# Fitting a helical minibinder to a PilZ domain

A surface that mixes oily and charged side chains poses two problems at once. A binder has to cover the nonpolar groups snugly, and it has to compensate any charge it deprives of water. Here the surface belongs to a PilZ domain-containing protein from an unclassified Candidatus Omnitrophota bacterium, and the binder has 66 residues.

Target: MWAGIDRRKFPRVNYKCLIYIKTKDSAKTISTDTENIGVGGICVILDEDLGLFRGVNVELSVGEGENSSIKCSGTVVWVVKKRPVRERTAMRYDTGIEFVDIAPEGKEIISEIVENQLKQTDL

Starting binder: DEYEEVSLEELIEFYDENEDILRKKLGSKMADRIRRNFYEYKDEFKNNQIRYEVMKFLREVVEADQ

Predicted complex (target, then binder):
């Protein structure tokens, strides 16, 4: 029986990497940078509301050399609508996406990124 | 403001009262994910806008079935 786990099971770090997001009911691919990343998921700022609890396909461009991308399914787990930074800019939607069925190799890559970032920000 | 206050307790109670409908409409896998998210994203759920939008989603799913 587990004794209890900290509510933040997987740390998130501020890390910009290129992400491609494709909704399952659209041919459109969204290309942007993550705001933060962790083994369990990412946060991005989008100019559209993907829909709470909608499924997506994601591709993260991370790492170096041979395996520079991670592909998996994801689920939108929260969306926060924000006022535009400037009056004539698009609405901003802070979006949390949880990874679904991410491969162990992808988890290892993200874990290394998280560890390295925590070392750099540990003051 | 447009975001009426929704406590985490209210979300859990609504989910638990309507679990059968939610499982029917969303599938058991998604229903379980939503229930787990209340704990896995506890820091995010400190933001009332997130709680409000999740409650709105759940209410809409339940209302569509009735």
């Amino acid at each position: 029986m587990w004794a209890g786990i900290d509510r933040r099971k997987f740390p998130r770090v501020n890390y910009k990497c290129l992400i491609y997001i494709k909704t399952k009911d659209s041919a459109k691919t969204i290309s942007t940078d993550t705001e933060n990343i962790g083994v369990g998921g990412i946060c991005v700022i989008l100019d559209e509301d993907l829909g709470l609890f909608r499924g997506v396909n994601v591709e993260l461009s991370v790492g170096e050399g041979e395996n520079s991308s991670i592909k998996c399914s994801g689920t939108v787990v929260w969306v926060v609508k924000k006022r535009p930074v400037r009056e004539r800019t698009a609405m901003r939607y802070d979006t949390g996406i949880e990874f679904v069925d991410i491969a162990p190799e992808g988890k290892e890559i993200i874990s290394e990124i998280v560890e390295n970032q925590l070392k750099q920000t540990d003051l | 403001d447009e975001y009426e206050e929704v406590s985490l307790e209210e979300l859990i109670e609504f989910y638990d009262e309507n679990e059968d409908i939610l499982r029917k409409k969303l599938g058991s896998k998604m229903a379980d994910r939503i229930r787990r998210n209340f704990y896995e994203y506890k820091d995010e759920f400190k933001n009332n806008q997130i709680r409000y939008e999740v409650m709105k989603f759940l209410r809409e799913v339940v209302e569509a079935d009735q």

Every structure and binding outcome here comes from computation, with nothing measured. Each step applies swaps to the binder and compares the result with the running best, initially the starting design.

## Step 1: K29E/N37R/K46D/V54I

Binder Asn37 rests on target Val77, and Val54 on target Leu52 and Phe53. Neither lysine makes steady contact. How does this set fare?

Prediction: It is expected to bind worse. Arg37 gains a salt bridge to target Glu98, but binder Arg36 loses its own, and Ile54 only grazes the target. The larger side chains may disturb the fit, though no swap is tested alone.

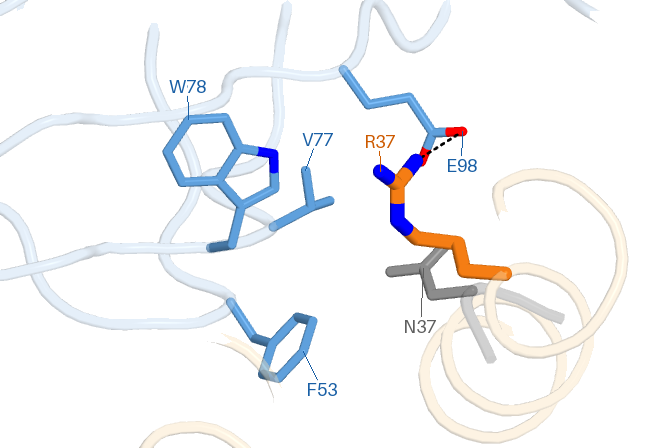
N37R near target Phe53, Val77, Trp78 and Glu98, with the old side chain gray, the new one orange and target residues blue. Dashes in these pictures mark polar contacts in a single prediction; the text follows the consensus of the predictions, so the two can differ.

## Step 2: Y41K/D43E/Q49R/I50V

Binder Tyr41 touches target Val77, Ile50 covers target Trp78 and Val80, and Gln49 hydrogen-bonds to the backbone of target Lys81. Asp43 has no steady partner. What follows from changing all four?

Prediction: The set is predicted to be strongly deleterious, with no reliable placement of the binder. Reduced nonpolar cover over the target's strands is a plausible cause.

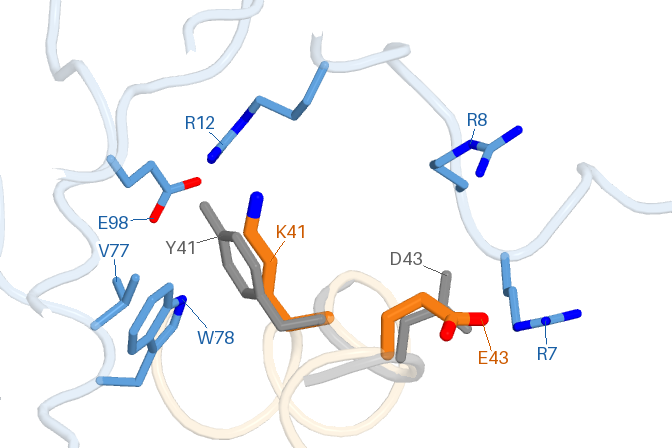
Y41K/D43E overlaid on the earlier pose, near target Arg12, Val77, Trp78 and Glu98.

## Step 3: N47Y

Binder Asn47, in a loop, brushes target Val80. What does an aromatic ring do here?

Prediction: The variant is predicted to bind worse. Tyr47 finds no lasting partner, while salt bridges appear elsewhere, from binder Asp1 and Glu44 to target Arg83 and Arg8. These contacts do not explain the decline.

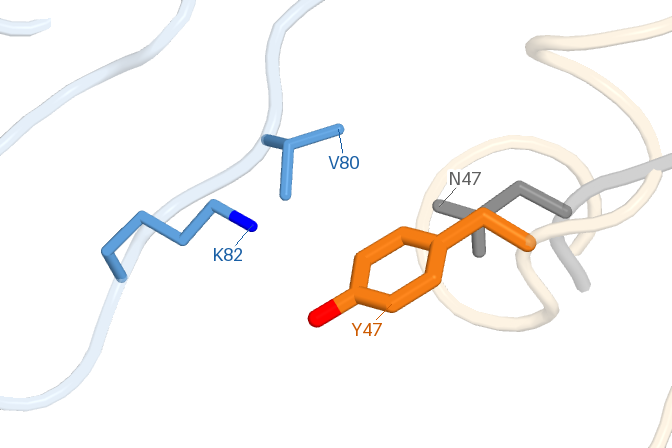
N47Y near target Val80 and Lys82.

## Step 4: R33K/I34L/N37S/E44R

Binder Arg33 touches target Thr75 and pairs with target Glu98. Ile34, Asn37 and Glu44 lie against target Phe53, Val77 and Trp78, respectively. How do three modest swaps and a charge reversal add up?

Prediction: Modelled binding is far worse, and the complex is too uncertain to interpret. Arg44 may be repelled by nearby target Arg12, but any of the four could contribute.

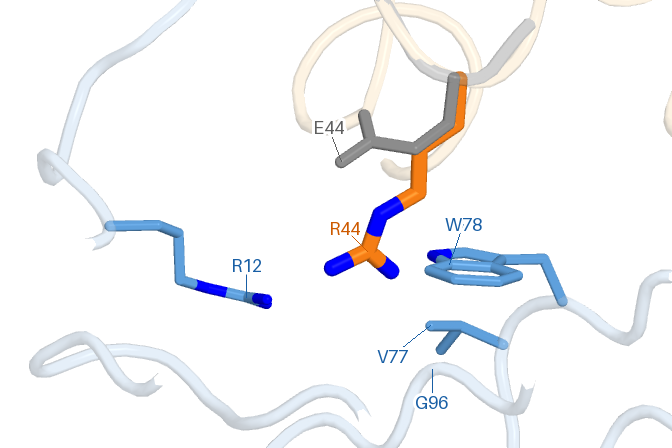
E44R overlaid on the earlier pose, near target Arg12, Val77 and Trp78.

## Step 5: E17K/E40R/K42E/F57Y

Binder Glu40 sits near target Glu98, and Phe57 contacts target Leu52 and Phe53. Glu17 and Lys42 have no steady partners. What comes of three charge reversals and an added hydroxyl?

Prediction: This design is predicted to bind better and becomes the running best. Arg40 pairs with target Glu98 and rests on target Phe10, while Glu42 pairs with target Lys9. Binder Arg35 and Arg36 also reach the target's N-terminal loop. Tyr57 keeps the old contacts, and Lys17 makes none. Replacing repulsion with attraction probably helps, although the credit is shared.

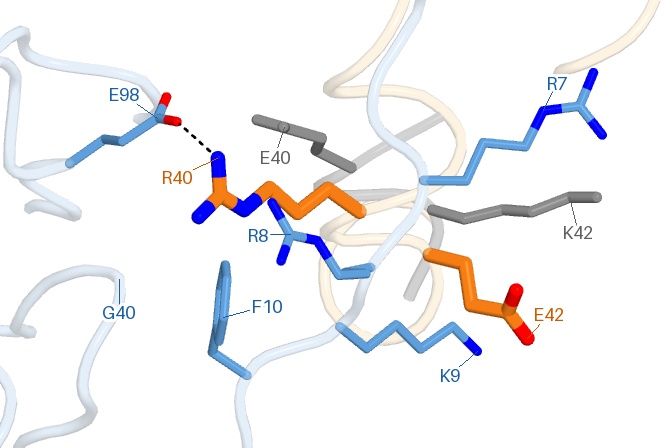
E40R/K42E near target Arg8, Lys9, Phe10 and Glu98.

## Step 6: N37T

Binder Asn37 now only skims target Phe53, Val77 and Glu98. How does threonine compare?

Prediction: The swap is predicted to be beneficial and is carried forward. Thr37 settles against target Val77, and binder Tyr41 gains a hydrogen bond to target Glu98, though a few contacts elsewhere lapse. Threonine's compact branch and methyl group likely suit the valine surface.

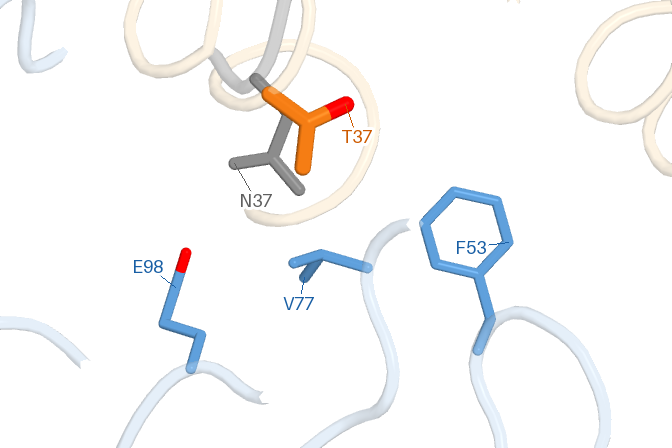
N37T near target Phe53, Val77 and Glu98.

## Step 7: D20S

Binder Asp20, in the first helix, has no steady target contact. Does its charge matter?

Prediction: The change is predicted to be neutral and is not kept. Ser20 also stays clear of the target, which probably explains the indifference.

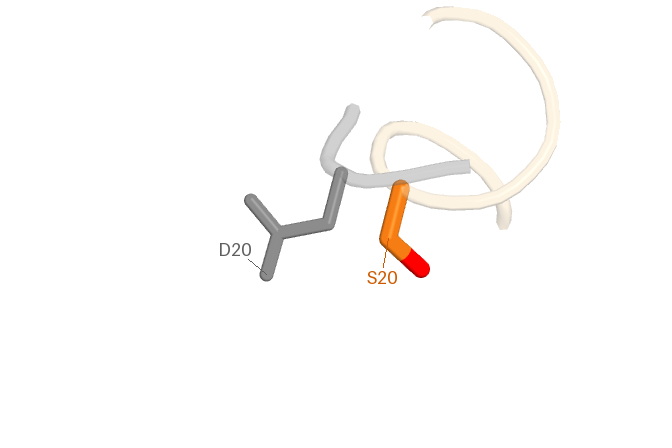
D20S, with no target residue close enough to draw.

## Step 8: I34M

Binder Ile34 lies against target Phe53. What happens with a longer, unbranched hydrophobic chain?

Prediction: Computed binding is worse. Met34 still meets target Phe53, now joined by binder Met30, but Thr37 loses its hold on target Val77. Isoleucine's shape may let both patches fit at once.

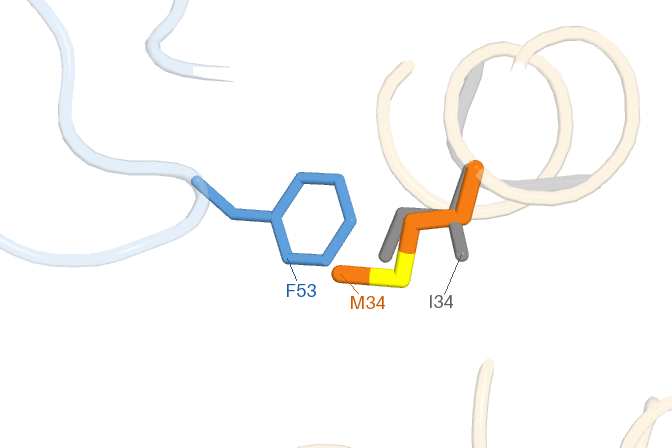
I34M beside target Phe53.

## Step 9: I34E/I50P

Binder Ile34 covers target Phe53, and Ile50 covers target Trp78 and Val80. What do glutamate and proline do in their places?

Prediction: The pair is predicted to be severely deleterious, leaving no dependable docking arrangement. Glutamate would put charge against an aromatic face, and proline could distort the fourth helix. Either might suffice.

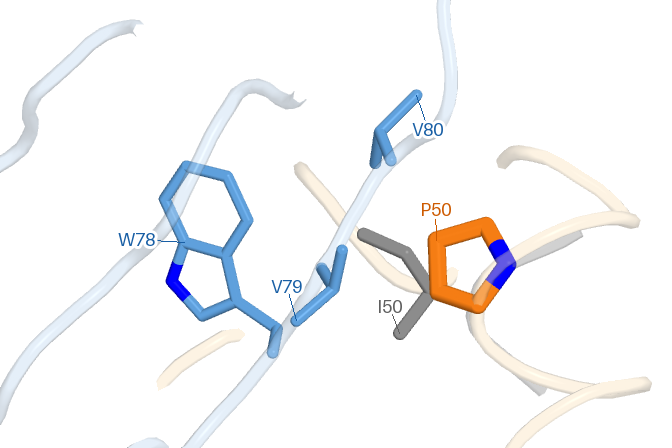
I50P near target Trp78, Val79 and Val80.

## Step 10: Y57F

Binder Tyr57 contacts target Phe53. What is its hydroxyl worth?

Prediction: Expected binding is about the same, and Tyr57 stays. Phe57 touches target Leu52 and Phe53, so the ring appears to do the work. This also suggests that F57Y added little in step 5.

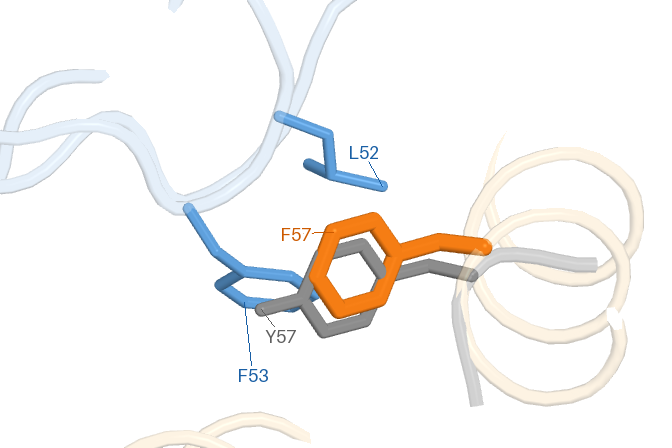
Y57F beside target Leu52 and Phe53.

## Step 11: Y41M/D43G/E44Q/Y57F

Binder Tyr41 contacts target Val77 and Glu98, Glu44 contacts target Arg12 and Trp78, and Tyr57 meets target Phe53. Asp43 has no steady partner. What is the combined effect?

Prediction: The variant is predicted to bind far worse, and its position is unresolved. Y57F was neutral alone, so suspicion falls on losing Tyr41's ring and hydrogen bond, removing Glu44's charge, or loosening a helix with glycine.

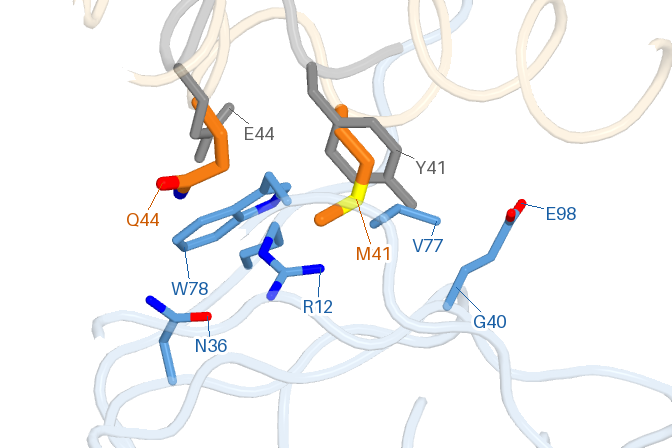
Y41M/E44Q near target Arg12, Val77, Trp78 and Glu98.

## Step 12: R36N/Y39M/E44N/Y57D

Binder Arg36 and Glu44 form salt bridges with target Glu98 and Arg12. Tyr39 lies on target Arg7, and Tyr57 on target Phe53. Where do these four swaps lead?

Prediction: They are predicted to be highly deleterious, and no credible complex emerges. Removing two ion pairs while putting aspartate beside a hydrophobic patch offers several possible causes.

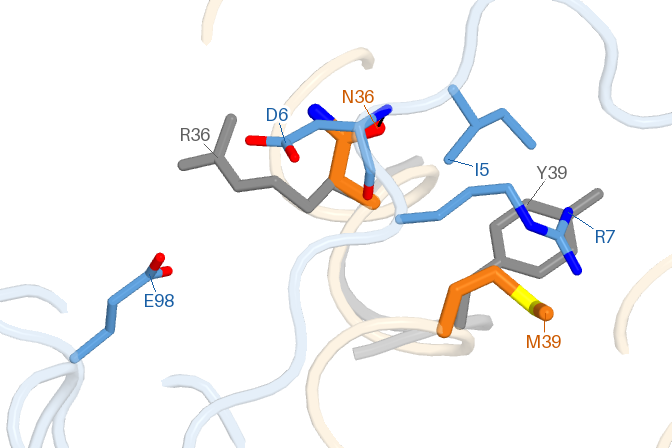
R36N/Y39M near target Ile5, Asp6, Arg7 and Glu98.

## Step 13: E53Y

Binder Glu53, in the fourth helix, grazes target Leu52. What difference does tyrosine make?

Prediction: The swap is predicted to be neutral and is set aside. Tyr53 only brushes target Leu52 and Lys81, apparently burying too little to matter.

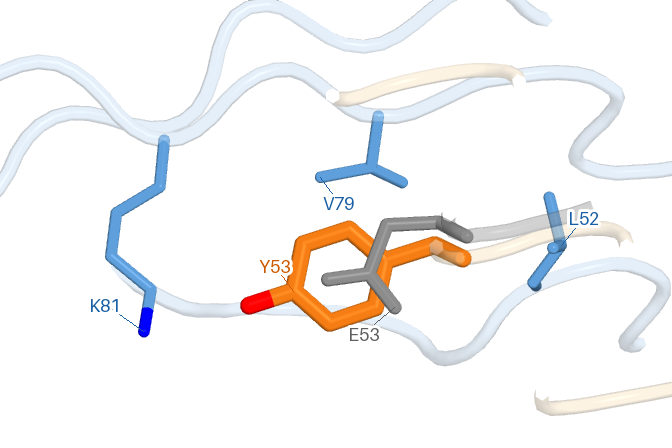
E53Y near target Leu52, Val79 and Lys81.

## Step 14: L22F/E53R

Binder Leu22 has no steady target contact, and Glu53 still grazes target Leu52. How does this pair perform?

Prediction: It is predicted to be beneficial, giving a new running best. Arg53 forms a salt bridge with target Asp49 and lies along target Val79, although binder Glu44 loses its bridge to target Arg12. Arginine's reach and charge are the likelier cause, since Phe22 stays off the interface, but an effect on the fold is possible.

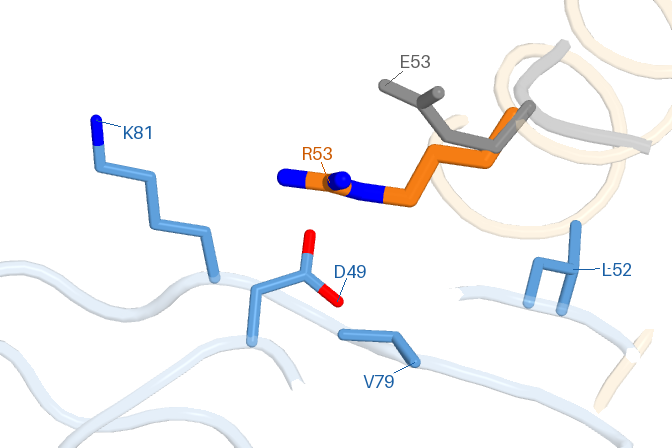
E53R near target Asp49, Leu52, Val79 and Lys81.

## Step 15: R40E/R53E

Binder Arg40 pairs with target Asp6 and Glu98, hydrogen-bonds to the backbone of target Arg8 and touches target Phe10. Arg53 pairs with target Asp49. What if both revert to glutamate?

Prediction: The reversion is expected to bind worse. Those contacts vanish, Glu40 again faces the like charge of target Glu98, and binder Glu42 lets go of target Lys9. Charge matching is the likely explanation.

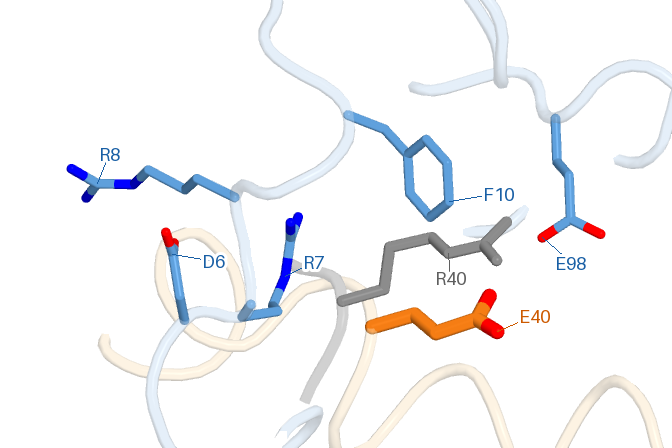
R40E near target Asp6, Arg8, Phe10 and Glu98.

## Step 16: D32L/R36K/Q49V/V54S

Binder Arg36 contacts target Asp6 and Glu98, Gln49 contacts target Val80 and Lys81, and Val54 meets target Phe53. Asp32 has no steady partner. How does the interface respond?

Prediction: Modelled binding is much worse. Lys36 touches target Ile5 instead, and binder Arg33 also loses its bridge to target Glu98. Val49 cannot form glutamine's side-chain hydrogen bond, and Ser54 scarcely reaches the hydrophobic patch. These losses probably add up.

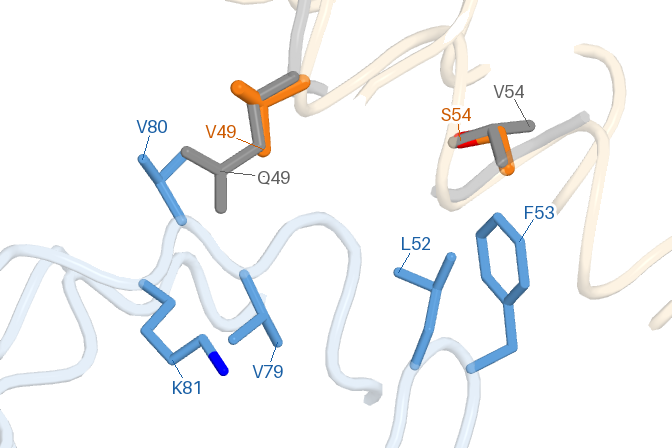
Q49V/V54S near target Leu52, Phe53, Val80 and Lys81.

## Step 17: Y3F/Y41Q

Binder Tyr3 brushes target Lys81. Tyr41 lies against target Val77, Trp78 and Glu98, hydrogen-bonding to the last. What follows when both tyrosines are replaced?

Prediction: The design is predicted to bind far worse and docks differently. Gln41 now bonds to the backbone of target Leu52, while Phe3 has no steady contact. Tyr41 is the likelier loss, since the variants with lysine or methionine there also fare badly, though always alongside other swaps.

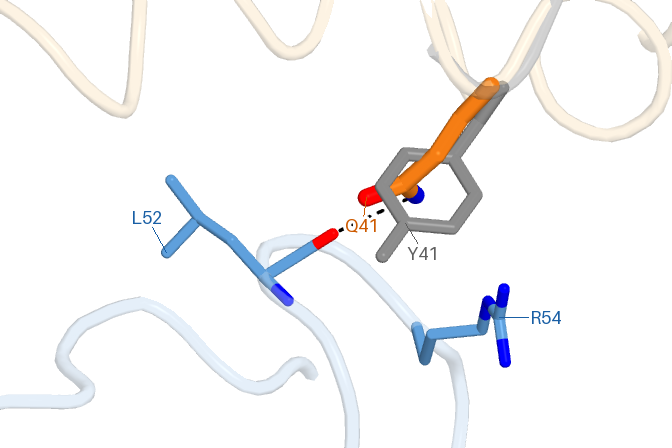
Y41Q near target Leu52 and Arg54, with the old binder overlaid on the variant's pose.

## Step 18: D32Y/I34V/R36N/R53Q

Binder Ile34 covers target Phe53, while Arg36 and Arg53 pair with target Glu98 and Asp49. Asp32 has no steady partner. What does this combination do?

Prediction: It is predicted to be strongly deleterious. Val34 keeps its contact, but Tyr32, Asn36 and Gln53 touch the target only lightly, and binder Gln49 loses its hydrogen bond. Neutral amides probably cannot replace the two salt bridges.

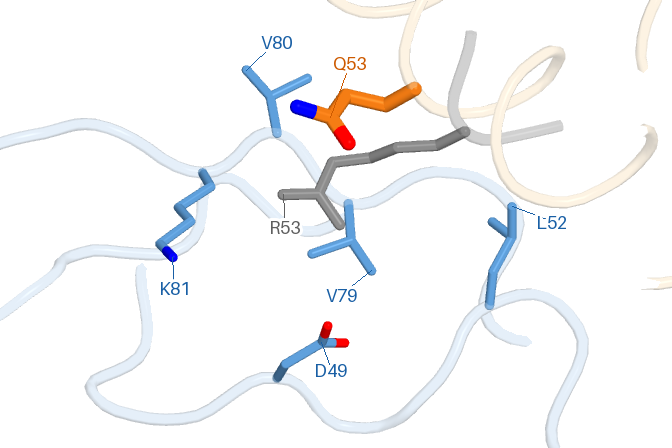
R53Q near target Asp49, Leu52, Val79, Val80 and Lys81.

## Step 19: R53E/D65N

Binder Arg53 contacts target Asp49 and Val79, while Asp65 has no steady partner. What is the result of swapping both?

Prediction: The variant is predicted to bind worse, even though binder Glu44 regains its bridge to target Arg12. Glu53 merely skims target Leu52, and Asn65 stays away from the target. With Phe22 still present, this points to Arg53 as the useful swap in step 14.

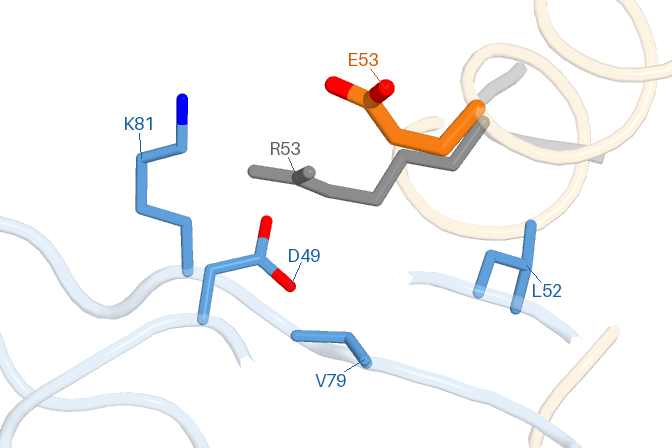
R53E near target Asp49, Leu52, Val79 and Lys81.

## The resulting design

The overall best comes from step 14 and carries E17K/L22F/N37T/E40R/K42E/E53R/F57Y. It is predicted to bind far better than the start, with a confidently modelled interface.

Final binder: DEYEEVSLEELIEFYDKNEDIFRKKLGSKMADRIRRTFYRYEDEFKNNQIRYRVMKYLREVVEADQ

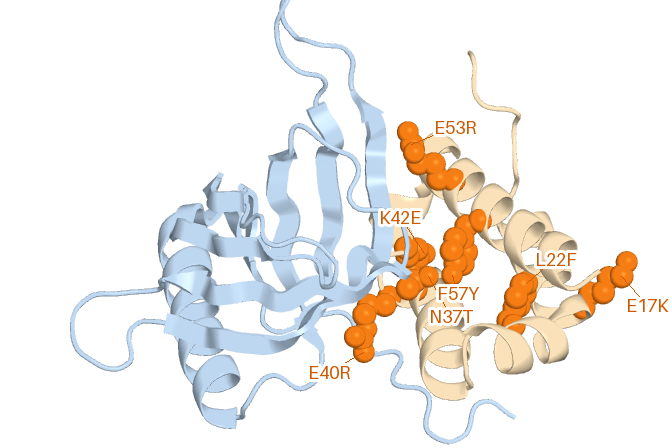
The final complex, with the target pale blue, the binder pale orange and side chains that differ from the start as orange spheres.

## What this target wants

The predictions favor closely fitted nonpolar cover. Binder Met30, Ile34, Val54 and an aromatic ring at 57 surround target Phe53. Thr37 and Tyr41 cover target Val77, and Ile50 covers target Trp78 and Val80. Shape matters: in single swaps, threonine is favored over asparagine at 37 and isoleucine over methionine at 34.

Around that core, the predictions favor complementary charges. Binder Arg33, Arg36 and Arg40 converge on target Glu98, with Arg40 also reaching target Asp6. Binder Arg53 meets target Asp49, and Glu42 meets target Lys9. Hydrogen bonds from binder Tyr41 to target Glu98 and from Gln49 to the backbone of target Lys81 complete the fit.

The predictions argue against acids at binder positions 40 and 53, replacing Tyr41 or Arg36, polar or charged groups against target Phe53, and proline at 50. These warnings come from combined swaps, so each one's individual weight is uncertain.